Designing a nanobody against a BIG2 domain-containing protein

The target, a BIG2 domain-containing protein from the Bacteroidota/Chlorobiota group: MKIEMLLLTVISLFALSCSTEPEPRAHIAVFPTTMTLKVGTSRPASAIVRDYKGIAPTIVWFSRGGAVALFPVSGTLVTVTGRQVGVDAARATVSSYTVDDGFLTVTVTR

The starting nanobody, numbered sequentially along its chain: QVQLVESGGGLVQAGGSLRLSCAASGSISRFPIVGWYRQAPGKQRELVAAITNEGNTIYADSVKGRFTLSRDNAKNTVYLQMNSLKPEDTAVYYCNVTGDEDYWGQGTQVTVSS

This is the structural model for those sequences.
């Protein structure tokens, strides 16, 4: 009687364990994530695709506002130039929507 | 923490060459970007060149074709080869590493006489 109940309990425990953690999402890491520039000055920023299966797609950079200029707009390394006083962001993205964008916040001062 | 020490500055005639070195006390590969900046008297510090761990480089337009940035990870050192120097290249040159934190060297003087 006790042995039969113990065996049924063990079988039930094994049937409950069937899932694993999902794989990490691919994303773009940006370095630095914040920066301060004076108008007319420049600093570099870089980005790398992480947790991507296979050859990572080419990174493209966009600015959200008009406070900074970015050059070149394609690749892992960009020059960020302060154009106007304000707060802006540079967005690093790839053509695959399975990869989360990376962001750099830029404060431009006089 | 990392300390950066620049060397190789000095006085040179226009058209001459200098090679700047930046030696780091810690691993420079920990930082995504290593760069050179310069500051002339009364002017803002400006980016000259930068290099990533993967060897990708950018240069200021004023130095393209004349300056070459390279790195030697075994020696933990970054080099700036400066050729065809002009009087307007006269400045204090600073080494920098960029990542979540920035570290700067003390600078080395480059003076280009006409």

All structures and binding outcomes here are computed predictions, not measurements.

Describe how the nanobody's E54F variant binds the target compared with the baseline, meaning the best design so far (here, the starting one).

Prediction: It binds about as well. In CDR2, E54 only grazes target I48, whereas phenylalanine rests against it. The added hydrophobic contact brings no clear benefit, and the baseline keeps E54.

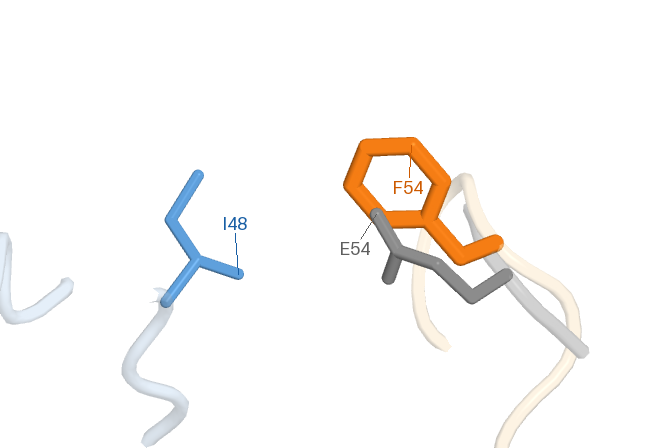
E54F beside target I48, with the old side chain gray, the new one orange and the target's residue blue. In every panel, a dashed line is a polar contact in that particular model; some don't hold up in repeat predictions, and the text doesn't count them.

Claim: the variant with P32F, A50V and N96G binds about as well as the baseline. True or false?

Prediction: False; it binds far worse, and no reliable complex emerges. In the baseline, P32 in CDR1 meets target F31, A50 in CDR2 meets target P44, and N96 in CDR3 brushes target R43. Larger side chains at 32 and 50 might crowd the interface, but no single substitution can be blamed. All are discarded.

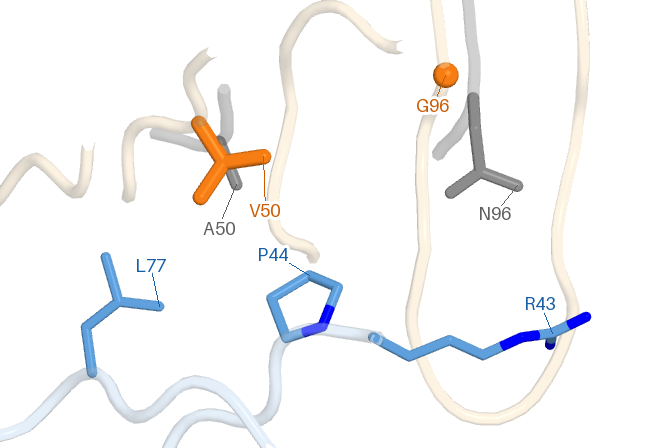
A50V and N96G with target R43, P44 and L77.

How would E54K, I58V, N96L and D102E together change engagement with the target?

Prediction: They weaken it greatly, leaving the binding position uncertain. The baseline's I58 in CDR2 lies against target P44, L77 and T79, and its D102 in CDR3 forms a salt bridge with target R43. Its E54 and N96 make only marginal contacts. The cause could be the charge reversal at 54, another substitution or the combination. The baseline stands.

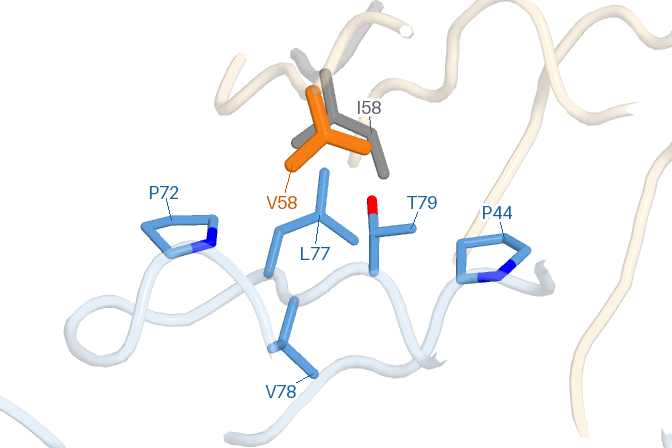
I58V with target P44, P72, L77, V78 and T79.

Describe how the G99A variant binds compared with the baseline.

Prediction: It binds more weakly. Both glycine and alanine at this CDR3 position just skim target P32, so the contacts do not explain the loss. Glycine may allow a loop shape that alanine disfavors, and it stays.

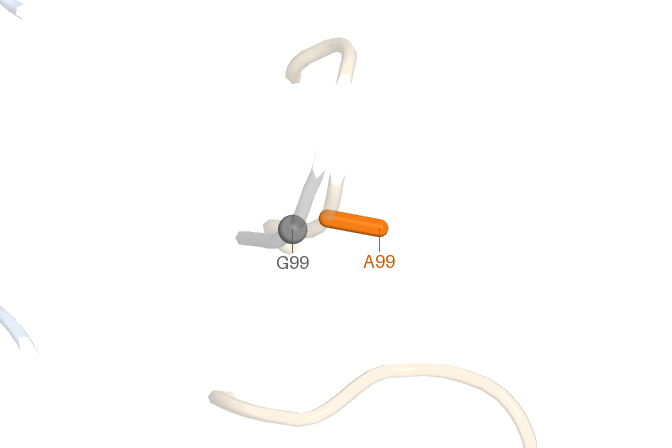
G99A, with no target residue near enough to be drawn.

Claim: the variant with I33G, T52I and I58M binds about as well as the baseline. True or false?

Prediction: False; it binds far worse and cannot be placed reliably. The baseline's I33 in CDR1 covers target P44, A45 and S46, while its T52 and I58 in CDR2 both meet target L77. Glycine removes the side chain at 33, a plausible cost, though the CDR2 changes may also matter. None is kept.

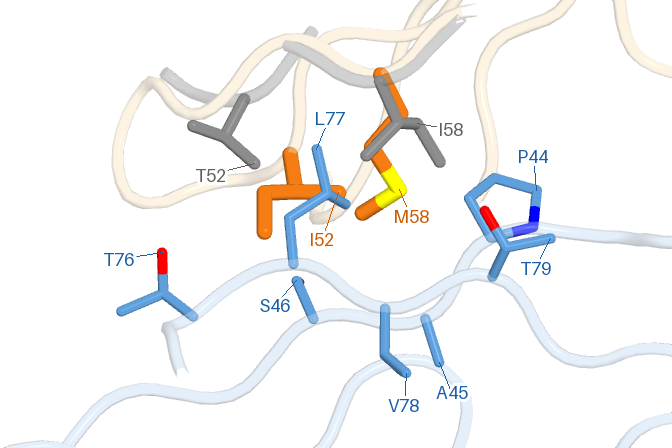
I58M and T52I laid onto the baseline's pose, near target P44, T76, L77 and T79.

How would I33Y change engagement with the target?

Prediction: It weakens engagement greatly, with no dependable binding position. This substitution is enough by itself, which suggests that a large aromatic ring cannot reproduce isoleucine's fit against target P44, A45 and S46. The baseline keeps I33.

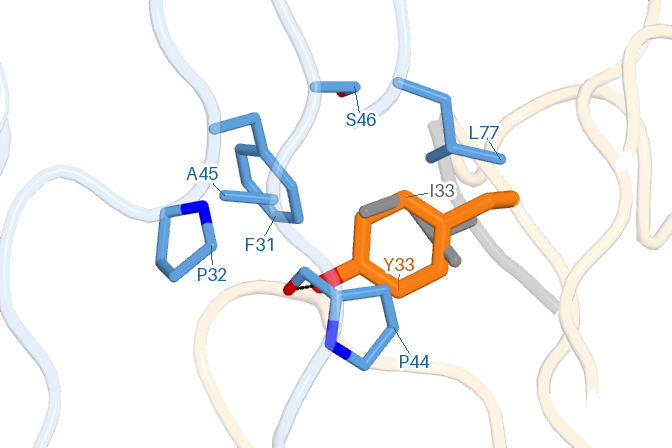
I33Y with target F31, P44, A45, S46 and L77.

Describe how the variant with I33L, T52F and N96Y binds compared with the baseline.

Prediction: It binds far more weakly, and its placement is unresolved. Leucine has the size of the baseline's I33 but branches differently over target P44 to S46. Bulky rings also replace T52, beside target L77, and N96, near target R43. Altered shape or crowding could be responsible, and the set is dropped.

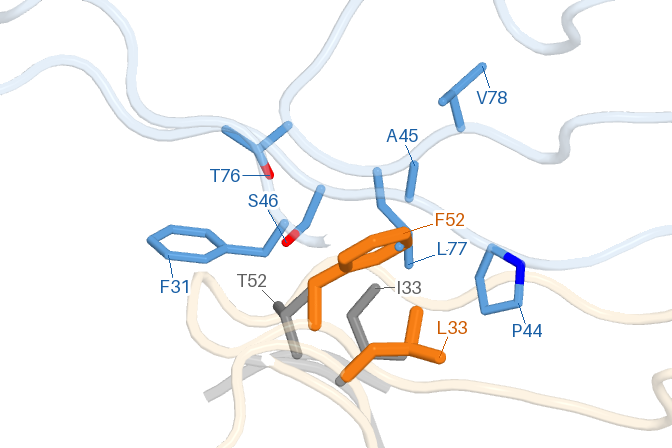
I33L and T52F laid onto the baseline's pose, near target F31, P44, S46 and L77.

Claim: the variant with T57S, N96Q and D102W binds about as well as the baseline. True or false?

Prediction: False; it binds far worse, without a trustworthy complex. The baseline's T57 in CDR2 and N96 only brush target L77 and R43, respectively. Tryptophan at 102 cannot form the salt bridge to target R43, making it a likely but unproven cause. The baseline is unchanged.

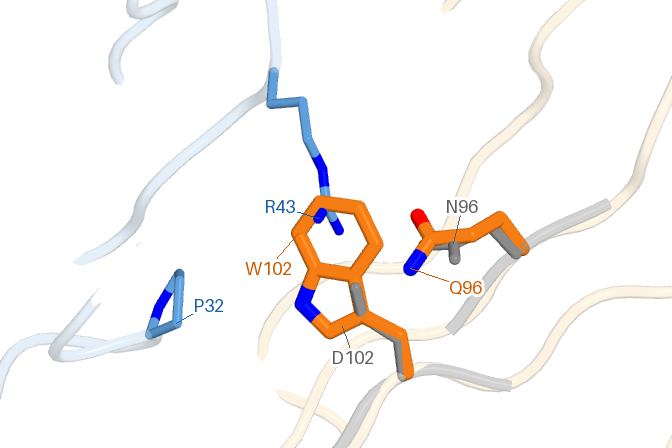
D102W and N96Q laid onto the baseline's pose, near target P32 and R43.

How would N56I, T98I and D102T together change engagement with the target?

Prediction: They weaken it greatly, and no convincing complex forms. In the baseline, N56 in CDR2 hydrogen-bonds to target T76, T98 in CDR3 touches target P32 and hydrogen-bonds to target R43, and D102 pairs with that same arginine. Isoleucine side chains cannot hydrogen-bond and threonine has no charge, but the individual costs are unknown. All are set aside.

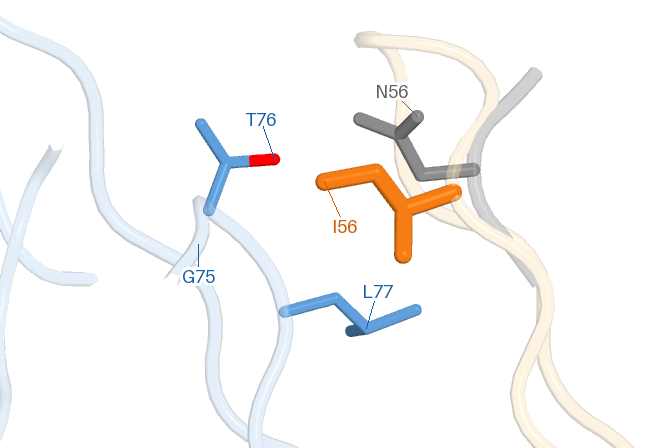
N56I laid onto the baseline's pose, near target G75, T76 and L77.

Describe how the I33V variant binds compared with the baseline.

Prediction: It binds far more weakly, with no reliable placement. Valine keeps isoleucine's branching and is just one carbon smaller. That so small a change costs so much suggests a very exact fit against target P44, A45 and S46. The baseline again keeps I33.

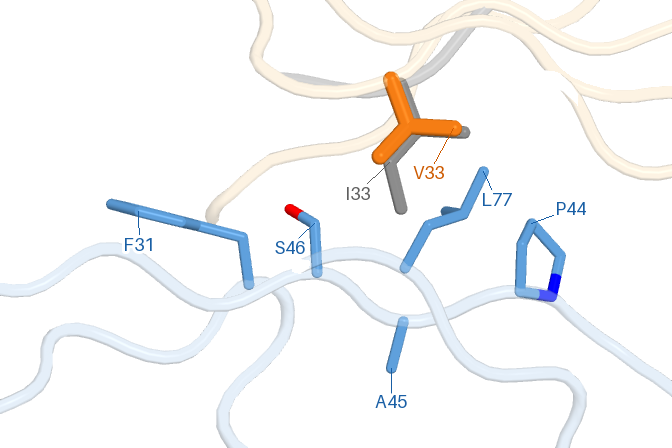
I33V with target F31, P44, A45, S46 and L77.

Claim: the variant with P32G, N56I, T57S and D102P binds about as well as the baseline. True or false?

Prediction: False; it binds far worse, and its position is uncertain. It gives up the proline against target F31, the asparagine bonded to target T76 and the acid paired with target R43, and trims a residue near target L77. Glycine and proline could also reshape the loops. The effects cannot be separated, and nothing carries forward.

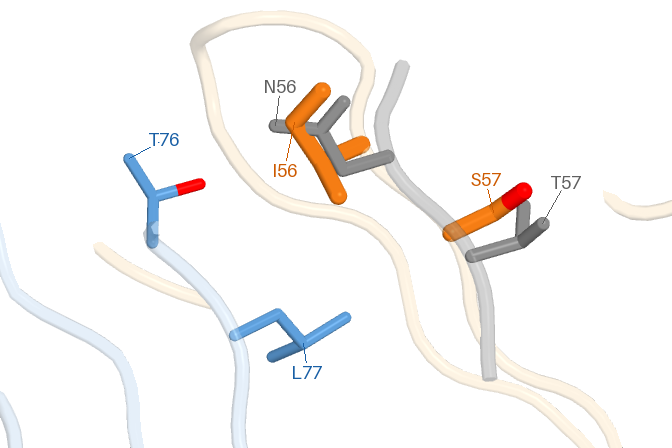
N56I and T57S with target T76 and L77.

How would T98Q change engagement with the target?

Prediction: It leaves engagement about the same. Glutamine keeps the hydrogen bond to target R43 and trades contact with target P32 for contact with target P44, including a hydrogen bond to its backbone. In the binder's framework, Y37 gains contact with target R43, and Q44 bonds to the backbone of target V39. The extra bonds may merely offset the cost of taking polar groups out of water. T98 stays.

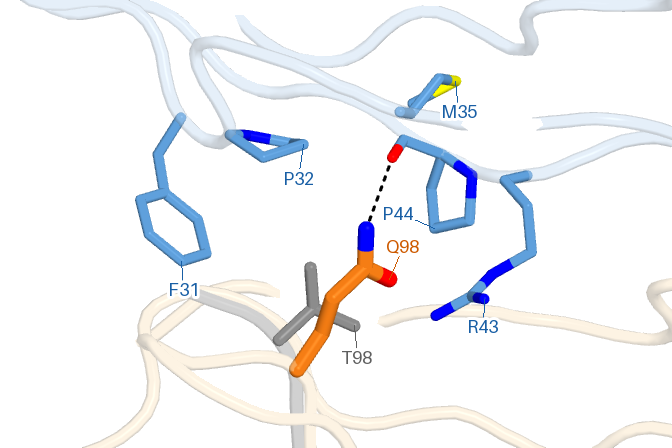
T98Q with target F31, P32, R43 and P44.

Describe how the variant with N56A, T98M and D102E binds compared with the baseline.

Prediction: It binds more tightly. Binder A56 gives up the hydrogen bond to target T76 and sits against target L77. Binder M98 loses the hydrogen bond to target R43 but spans target P32 and P44, while E102 preserves the salt bridge. Nonpolar side chains plausibly suit these leucine and proline surfaces, although no substitution earns the credit alone. This variant becomes the baseline.

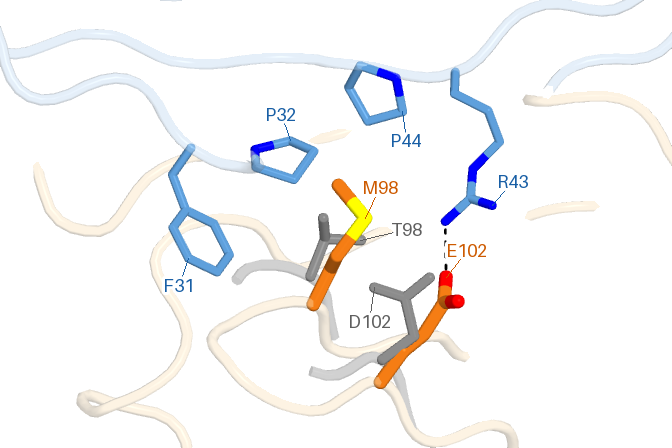
T98M and D102E with target F31, P32, R43 and P44.

Claim: the T52S variant binds about as well as the baseline. True or false?

Prediction: False; it binds better. Serine touches target L77 just as threonine does, and binder M98 gains contact with target R43. Removing threonine's branching methyl group may let the surfaces settle together more comfortably. S52 joins the baseline.

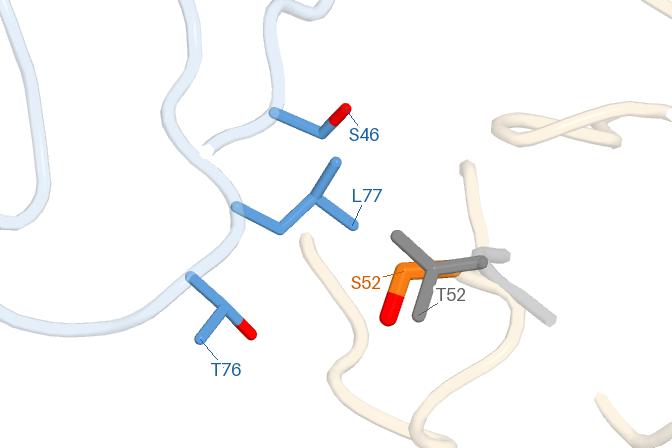
T52S with target S46, T76 and L77.

How would A50P, I51M, S52D and I58V together change engagement with the target?

Prediction: They strengthen it. Binder P50 keeps the contact with target P44 and adds L77. Binder D52 stays against target L77 and gains hydrogen bonds to target S46 and T76, whose hydroxyl groups suit a carboxylate. Binder V58 exchanges target P44 and T79 for F71 and P72 while retaining L77. Position 51 still only grazes target L77. Elsewhere, binder E54 reaches target T76, and binder I33 loses a contact with target L77.

The gain belongs to the whole set, which becomes the baseline. Both I58V and D102E appeared in an earlier variant predicted to bind far worse, so their surroundings evidently matter.

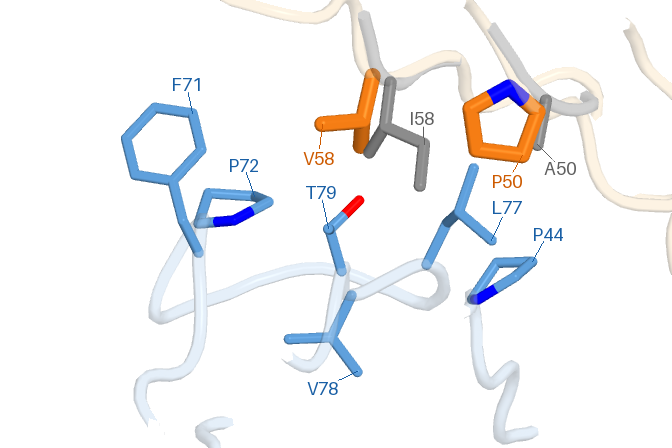
I58V and A50P with target P44, F71, P72, L77 and T79.

Describe how the P32D variant binds compared with the baseline.

Prediction: It binds far more weakly, with no credible placement. Aspartate puts a charge where a nonpolar ring met target F31. Since the variants with phenylalanine or glycine here also fared badly, albeit with other changes, proline's shape and rigidity may both matter. The binder keeps P32.

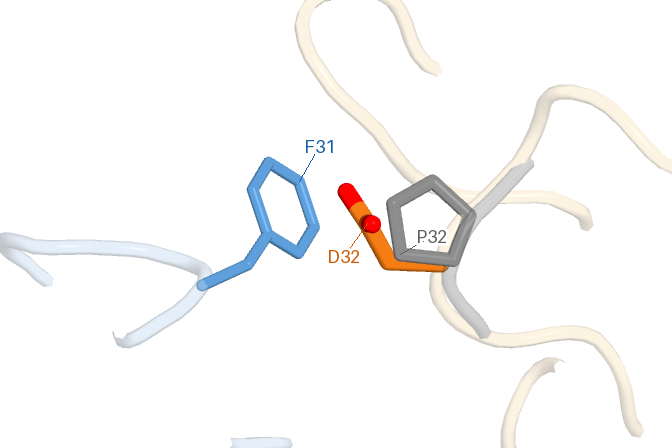
P32D laid onto the baseline's pose, beside target F31.

Claim: the I33A variant binds about as well as the baseline. True or false?

Prediction: False; it binds far worse. The baseline's I33 touches target F31, P44, A45 and S46, while alanine reaches only P44. Binder Y37 also loses its hydrogen bond and contact with target R43, and binder M98 parts from target F31. Isoleucine thus seems to support neighboring interactions too, and it stays.

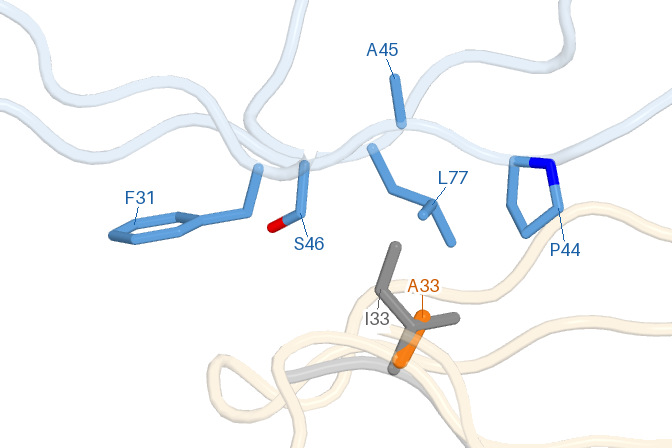
I33A with target F31, P44, A45, S46 and L77.

How would I33M, D52T and A56D together change engagement with the target?

Prediction: They weaken it greatly. Binder M33 still covers target P44 to S46 but misses F31. Binder T52 keeps a hydrogen bond to target T76 and contact with L77, but loses the bond to S46. Binder D56 stays against target L77 and adds hydrogen bonds to target T76, including its backbone, while binder M98 loses target F31 and R43. The new bonds apparently cannot make up for the poorer fit, though the blame cannot be divided. The baseline stands.

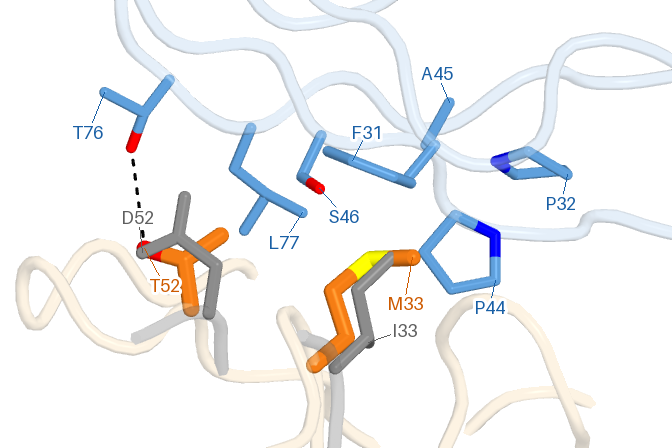
I33M and D52T with target F31, P44, S46, T76 and L77.

The best design overall carries A50P, I51M, T52D, N56A, I58V, T98M and D102E, and is predicted to bind far better than the start, with a confidently modelled interface: QVQLVESGGGLVQAGGSLRLSCAASGSISRFPIVGWYRQAPGKQRELVAPMDNEGATVYADSVKGRFTLSRDNAKNTVYLQMNSLKPEDTAVYYCNVMGDEEYWGQGTQVTVSS

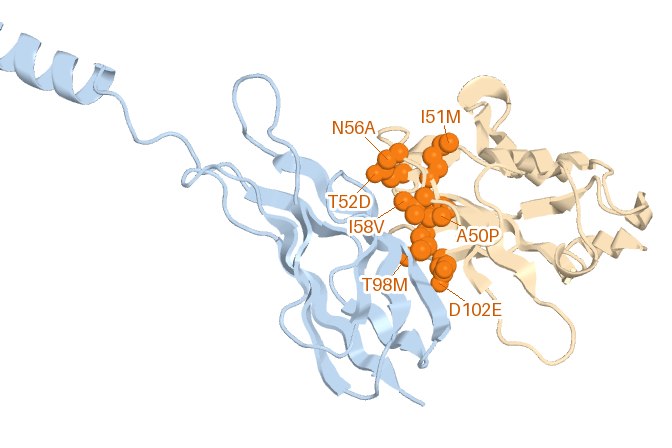
The whole final complex, with the target pale blue, the binder pale orange and the side chains changed from the start as orange spheres.

The predictions favor a binder that fits closely over target F31, P44 and L77. In CDR1, they favor proline at 32 against target F31, and isoleucine at 33 across target F31 and P44 to S46. Every variant replacing either is predicted to bind far worse, even with a change as mild as I33V.

In CDR2, they favor compact nonpolar side chains around target L77: P50, A56 and V58, with the valine also reaching target F71 and P72. Position 52 does well with a small polar residue unbranched next to the backbone, either serine or an aspartate bonded to target S46 and T76. In CDR3, they favor methionine at 98 across target F31, R43 and P44, glycine at 99, and an acid at 102 paired with target R43. Framework Y37 and L47 flank that arginine, and framework Q44 meets target T41. Much of this evidence comes from combined substitutions, so these residues are best treated as a set.

The predictions argue against changing binder positions 32 and 33 or replacing G99 with alanine. Less directly, they disfavor bulky hydrophobic residues at 52, losing the negative charge at 102, and changing N96, each seen only in combinations that fared badly. Extra contacts alone, as with E54F and T98Q, bring no clear predicted gain.